The target is a bacterial nicotinamidase.

Target sequence: MLKIEETDALLVVDVQNDFCTGGALPVPFGERVVSPINSMLKFFDHIVFTRDWHPEDHCSFSFEPEFRDGSWPVHCIEDTPGAEFHPDLRVPVDALIINKATDSGREAYSGFDRTGLAEMLRRRGVERVFVAGLTLDYCVRTTVLDALQEGFSTILVEDGVRAVLPENTTSILEELRAAGAETVRSNGIQ

Starting binder: MSEEEIAEEIKEMTESEKKSYAFFLLQDLAQKEKHREEFEEFREEFYKNINDEFLIELYKLLRQ

The predicted pose of the binder on its target:
């Protein structure tokens, strides 16, 4: 059992309606991350929730996807139900919420990308981050890699993530471990 | 992941999850020069009504 310390933070990435059942761009079984994440909240003194918060004219959107250009169907538009957190996700009243990908002219996947997250975590004395949420292959992956680059000890919560392509889960986990991340399951912490 | 394992996951997906899965499979297929003609065929079908057989064949093609 891994003991959670006061210098540990939980980063909950993009657990939003549009990425779950009924949303504009659902991740297969994306809502299954909610229960493991909720089970961990009580152990952490520092919890951060990120969310895609796109303007309507965000540069990443394509109404007819071209597949080769990295564009996305419209999703997570600011101030819409699709951009809200999943209703069963237990967001504490005092949780830090980071809106990302808010600039119309710029794509951003990582919770660290120009959000000030690294500095905010350091000011709170955070030394180690645990990452969960959606999607393993995009926003979670890039958030883990950025956390490592920012100097945080980084742990991915295996049962707290889902990939849009579930067949790539093992290879992505291997990539993140090779980059220096460790992995745990939600029931492996105390 | 075996073809049988992904077929079981596909079977349990909702229609919107299947559409989303197809989108990302096509994004990967678009990167593969050797499958350019197949990509165009699957891309055309993506805008229509897709089914489990479409997804399984797309998955299999990506593993070649």
């Amino acid at each position: 059992m891994l003991k959670i310390e006061e210098t540990d933070a939980l980063l909950v990435v993009d657990v939003q309606n549009d990425f779950c059942t009924g949303g504009a761009l659902p991740v297969p079984f994306g809502e299954r991350v909610v229960s493991p994440i909720n089970s961990m909240l009580k152990f952490f003194d520092h919890i951060v929730f990120t969310r895609d918060w796109h303007p309507e004219d965000h540069c990443s959107f394509s109404f007819e996807p071209e597949f080769r250009d990295g564009s996305w169907p419209v999703h997570c538009i600011e101030d819409t139900p699709g951009a809200e957190f999943h209703p069963d996700l237990r967001v504490p009243v005092d949780a830090l919420i980071i809106n990302k990908a808010t600039d119309s002219g710029r794509e951003a996947y990582s919770g660290f990308d120009r959000t000030g997250l690294a500095e905010m975590l350091r000011r709170r004395g955070v030394e180690r981050v645990f990452v969960a949420g959606l999607t393993l292959d995009y926003c979670v992956r890039t958030t883990v890699l950025d956390a490592l680059q920012e100097g945080f000890s980084t742990i991915l919560v295996e049962d707290g993530v889902r990939a849009v392509l579930p067949e790539n889960t093992t290879s992505i986990l291997e990539e993140l471990r090779a980059a220096g991340a460790e992995t745990v399951r939600s029931n492996g912490i105390q | 992941m075996s073809e049988e394992e992904i077929a079981e996951e596909i079977k349990e997906m909702t229609e919107s999850e299947k559409k989303s899965y197809a989108f990302f499979l096509l994004q990967d297929l678009a990167q593969k020069e050797k499958h350019r003609e197949e990509f165009e065929e699957f891309r055309e079908e993506f805008y229509k009504n897709i089914n489990d057989e479409f997804l399984i064949e797309l998955y299999k093609l990506l593993r070649q």

Nothing here is measured in a lab: every structure and every outcome is a computer prediction.

## Variant 1: positions 17 and 30

Problem: Binder E17 lies against target P26 and P28 and hydrogen-bonds to the F29 backbone. Binder A30 touches target F67 and R68, bonding to R68 through its backbone. What follows from E to F at position 17 and A to E at position 30?

Solution: The variant falls far behind the reference, the best design so far, in the prediction. No reliable pose emerges. Phenylalanine cannot make E17's side-chain bond, and glutamate may crowd position 30, but either change could be responsible.

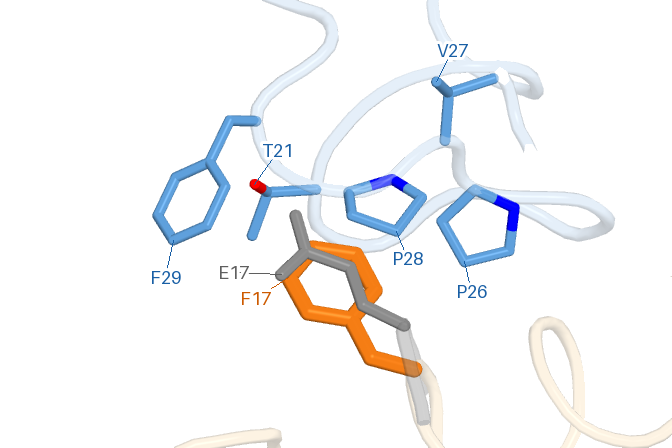
E to F at position 17 near target P26, P28 and F29, with the old side chain gray, the new one orange and target residues blue. Dashes in these pictures mark polar contacts in a single prediction; the text follows the consensus of the predictions, so the two can differ.

## Variant 2: position 21

Problem: Binder Y21 rests on target L165, P166 and E167 and hydrogen-bonds to E167. Can Y to K at position 21 serve here?

Solution: The modelled interaction gets much weaker, and the binder's placement becomes uncertain. Lysine could pair with E167, but probably cannot replace the ring's broad surface.

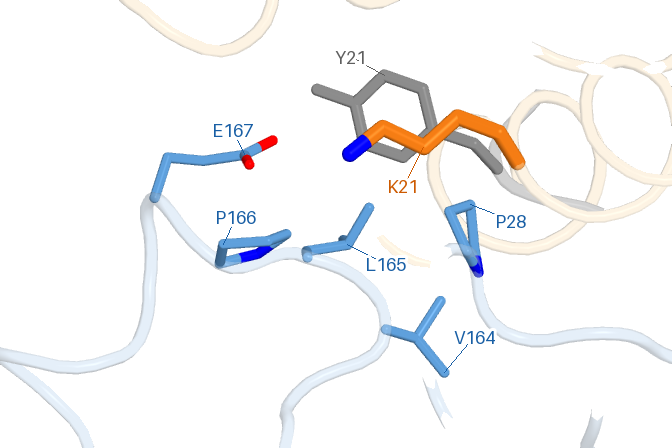
Y to K at position 21, beside target L165, P166 and E167.

## Variant 3: positions 20 and 28

Problem: Binder S20 touches target L25 and P26 and hydrogen-bonds to the P26 backbone, while binder D28 grazes target L165 and N168. How do S to V at position 20 and D to L at position 28 fare?

Solution: The predicted effect is strongly negative. Binder L28 meets target L165, and V20 keeps both neighbors but loses the bond. The missing hydroxyl is a plausible cause, though the changes are not separated.

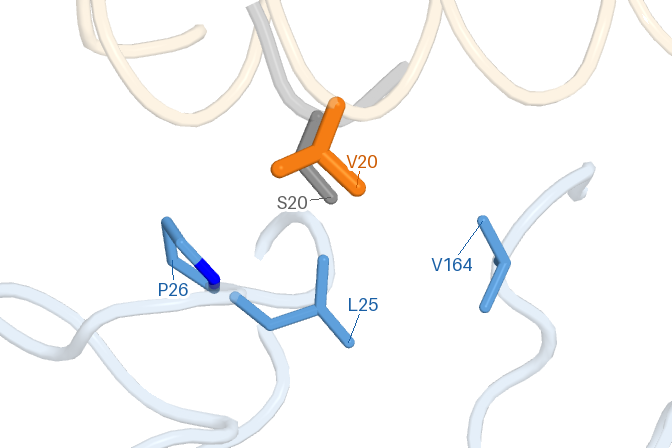
S to V at position 20, with target L25 and P26.

## Variant 4: positions 40 and 47

Problem: Binder E40 has no lasting target contact, and binder Y47 hydrogen-bonds to the backbone of target P65. What comes of E to Q at position 40 and Y to A at position 47?

Solution: The prediction is about level, so the reference stays. Neither new residue holds a contact, and binder Q27 loses its bond to target Y138. Both lost bonds appear dispensable.

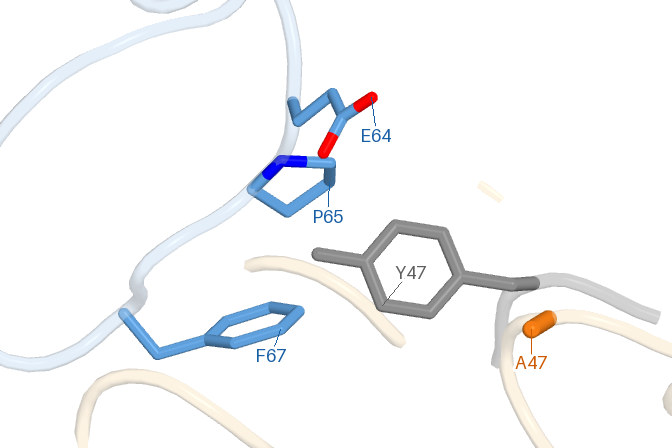
Y to A at position 47, near target P65 and F67.

## Variant 5: positions 24 and 39

Problem: Binder F24 nestles among target L25, W72, Y138, V164 and L165, and binder F39 leans on target F67 and R68. What happens with F to L at position 24 and F to E at position 39?

Solution: By the model, this variant is far less likely to bind, and it finds no dependable pose. Leucine may underfill the hydrophobic pocket, or glutamate may suit F67 poorly.

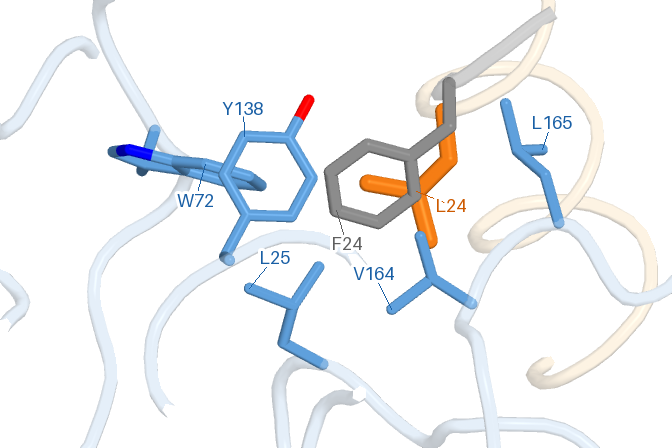
F to L at position 24, among target L25, W72, Y138, V164 and L165.

## Variant 6: positions 20 and 26

Problem: Binder S20 bonds to the backbone of target P26, and binder L26 touches target F67. Where do S to L at position 20 and L to R at position 26 lead?

Solution: The design comes out far behind in the prediction, without a trustworthy placement. Leucine lacks the hydroxyl and arginine brings charge to a hydrophobic contact, so both are suspects.

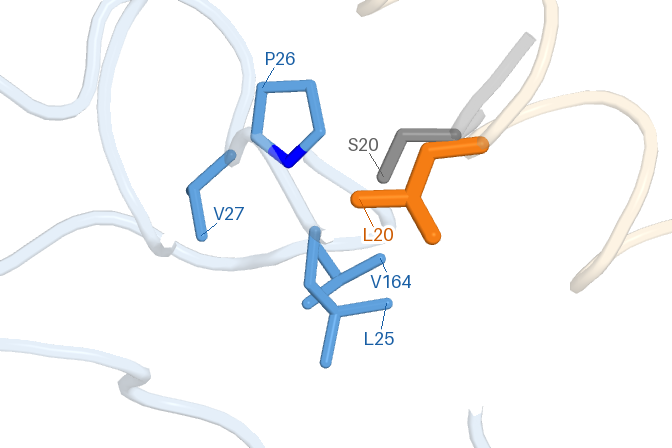
S to L at position 20, by target L25, P26 and V27.

## Variant 7: positions 12 and 40

Problem: Binder E12 touches target F29, whereas binder E40 has no regular partner. What is the effect of E to V at position 12 and E to W at position 40?

Solution: The modelled interaction weakens sharply. V12 still meets F29, and W40 finds no partner. Binder R43 gains a salt bridge to target E66, but binder E17 loses its bond to F29 and Y21 leaves target P166. The binder may have shifted, though the contacts do not show why.

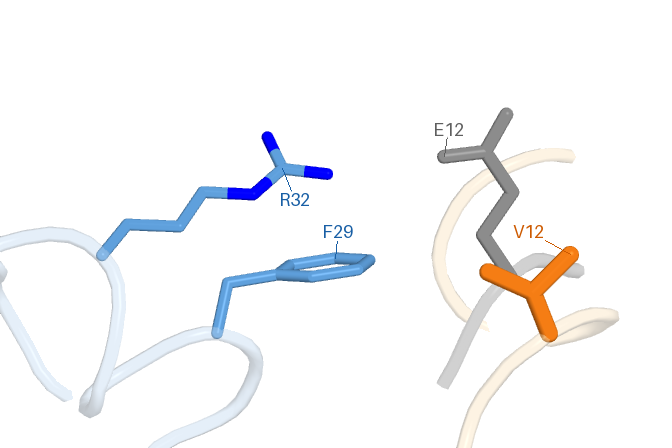
E to V at position 12, near target F29 and R32.

## Variant 8: positions 20 and 47

Problem: Binder S20 and Y47 bond to the backbones of target P26 and P65, respectively. How does the design respond to S to L at position 20 and Y to F at position 47?

Solution: The predicted effect is large and negative. Both new residues touch their prolines without bonding, and binder E17 loses its bond to target F29. Since variant 4 tolerates losing Y47, position 20 is the likelier cause.

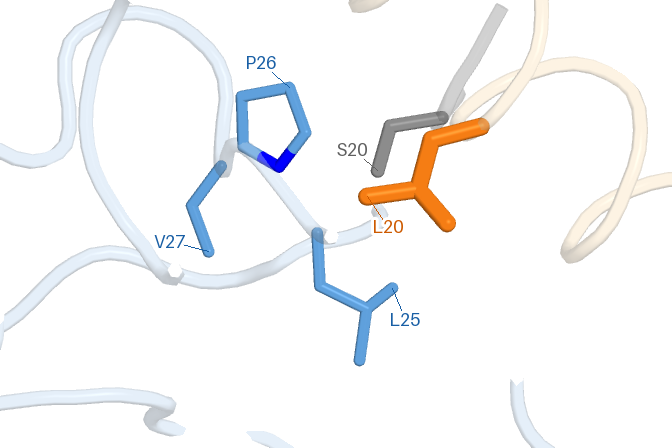
S to L at position 20, alongside target L25 and P26.

## Variant 9: position 20

Problem: Binder S20 sits against target L25 and P26, bonding to the latter. What does S to Y at position 20 do alone?

Solution: It makes the design much less likely to bind, by the model. Y20 also reaches target P73, but the P26 bond disappears, as do those made by binder E17, Q27 and Y47. The ring probably holds its hydroxyl too far out and displaces the helix.

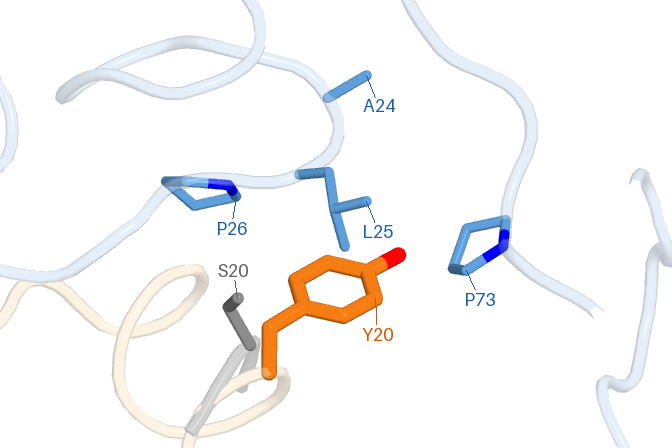
S to Y at position 20, with target L25, P26 and P73.

## Variant 10: position 20

Problem: With binder S20 still touching target L25 and bonded to P26, what results from S to T at position 20?

Solution: This variant comes out ahead in the prediction and becomes the reference. T20 keeps both contacts and the bond, although binder Q27 lets go of target Y138. Threonine likely holds its hydroxyl where serine does while adding a methyl group against a hydrophobic surface.

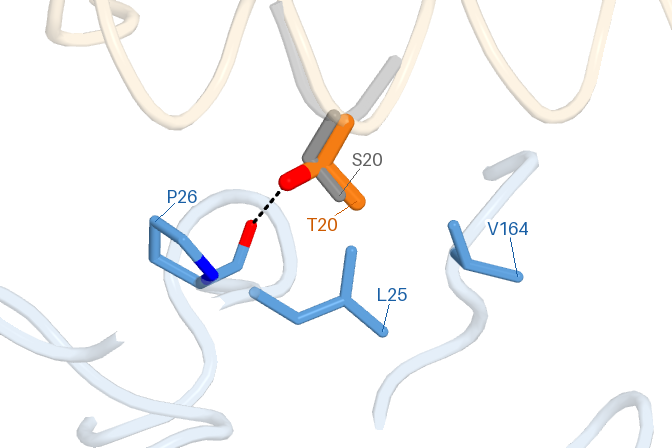
S to T at position 20, next to target L25 and P26.

## Variant 11: positions 23 and 26

Problem: Binder F23 contacts target P65, F67 and P73, and binder L26 also meets F67. What about F to L at position 23 with L to F at position 26?

Solution: The modelled interaction is far weaker than the reference's. L23 keeps those neighbors and adds target W72, and F26 stays on F67, but binder E9 and M13 lose target F29. Moving the ring may tilt the binder, though the local contacts reveal no clear fault.

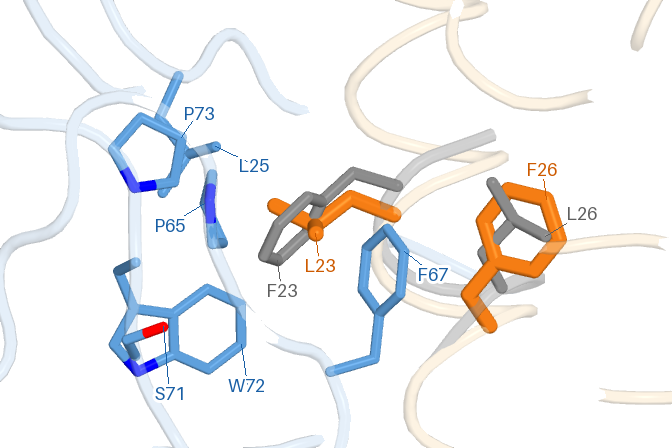
F to L at position 23 and L to F at position 26, around target P65, F67, W72 and P73.

## Variant 12: positions 16 and 46

Problem: Binder S16 touches target P26, and binder F46 touches target F67. How do S to G at position 16 and F to Y at position 46 compare?

Solution: The predicted effect is positive, and both changes enter the reference. G16 only brushes P26, Y46 stays against F67, and binder E17 gains target V27. Glycine may let the helix settle closer, but neither change is tested alone.

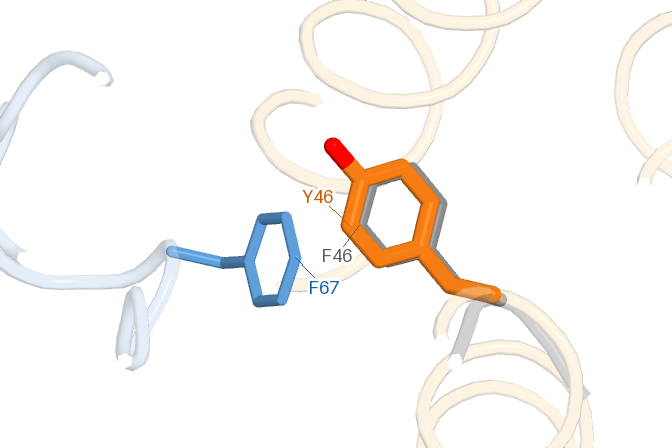
F to Y at position 46, beside target F67.

## Variant 13: position 27

Problem: In the reference, binder Q27 touches target F67 and hydrogen-bonds to the S71 backbone. Does Q to K at position 27 matter?

Solution: The modelled interaction hardly changes, and the reference keeps glutamine. K27 merely skims target F67, G70, S71, W72 and Y138, suggesting that the glutamine's bond contributes little.

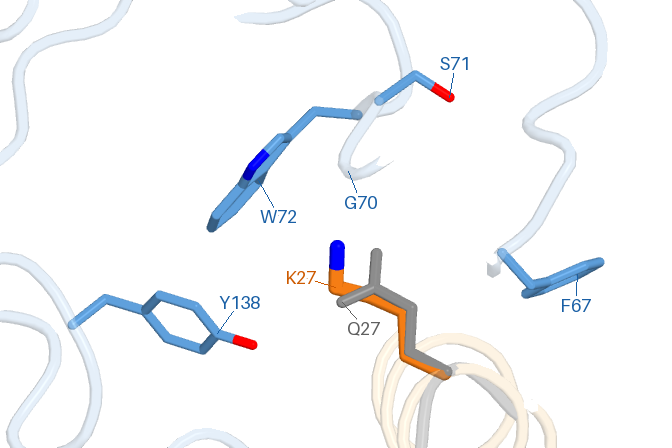
Q to K at position 27, near target F67, S71, W72 and Y138.

## Variant 14: positions 21 and 36

Problem: Binder Y21 covers target L165 and P166 and bonds to E167, while binder R36 grazes target R68. What follows from Y to F at position 21 and R to I at position 36?

Solution: The variant lands far behind in the prediction. F21 keeps L165 and P166 but loses E167, and I36 has no lasting contact. Taken with variant 2, this suggests that position 21 needs both ring and hydroxyl, although the second change may contribute.

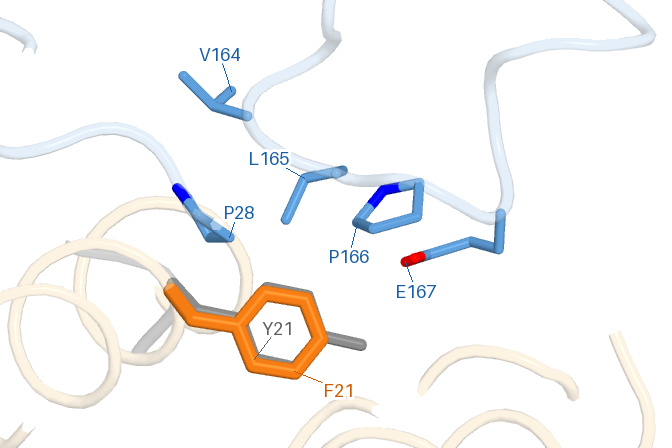
Y to F at position 21, with target L165, P166 and E167.

## Variant 15: positions 33 and 59

Problem: Binder E33 lies in a loop with no regular target contact, and binder Y59 rests against target E167. What comes of E to P at position 33 and Y to F at position 59?

Solution: The design is more likely to bind, by the model, and both changes are kept. F59 still touches E167, and P33 stays clear of the target. Binder Q27 moves from target F67 to bond with the R68 backbone, and binder F23 gains target S71. Proline may stiffen the loop, but the credit cannot be divided.

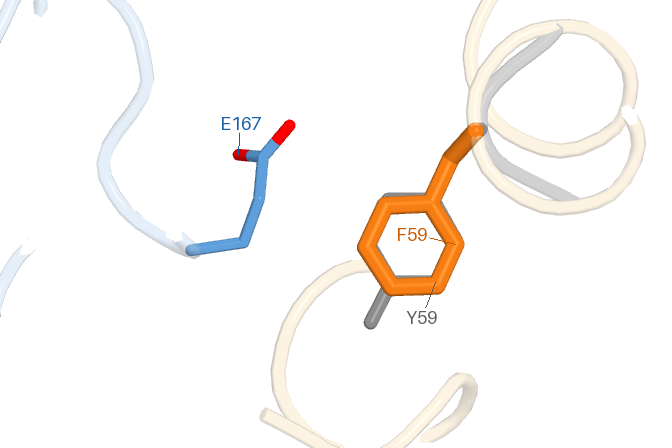
Y to F at position 59, beside target E167.

## What this target wants

The best design is variant 15, which carries G16, T20, P33, Y46 and F59 and comes out far ahead of the start in the prediction.

Final binder: MSEEEIAEEIKEMTEGEKKTYAFFLLQDLAQKPKHREEFEEFREEYYKNINDEFLIELFKLLRQ

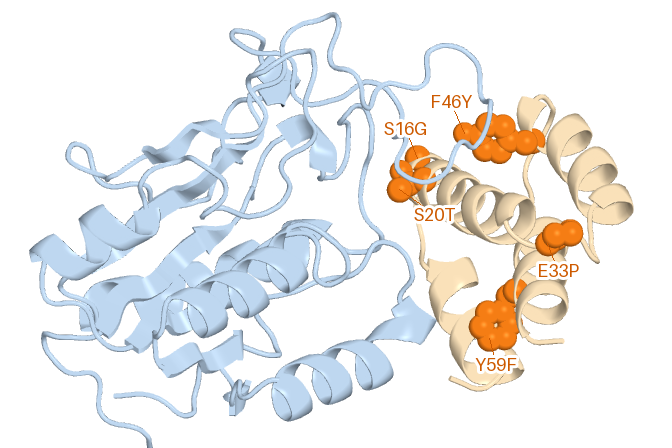
The final complex, with the target pale blue, the binder pale orange and side chains that differ from the start as orange spheres.

The predictions favor a binder whose second helix carries the interface. Position 20 does best with a small hydroxyl side chain, threonine above serine, bonded to the backbone of target P26. Position 21 appears to need tyrosine, covering target L165 and P166 and bonding to E167.

With less certainty, since the evidence comes from paired changes, the predictions favor binder E17 at the target F29 backbone, F24 in the pocket by target W72 and Y138, and binder F23, L26, F39 and Y46 around target F67. Positions 27 and 47 look more forgiving.

The changes to avoid are bulk or a missing hydroxyl at position 20, loss of the tyrosine at position 21, and probably charged side chains at positions 26 and 39, which face target F67.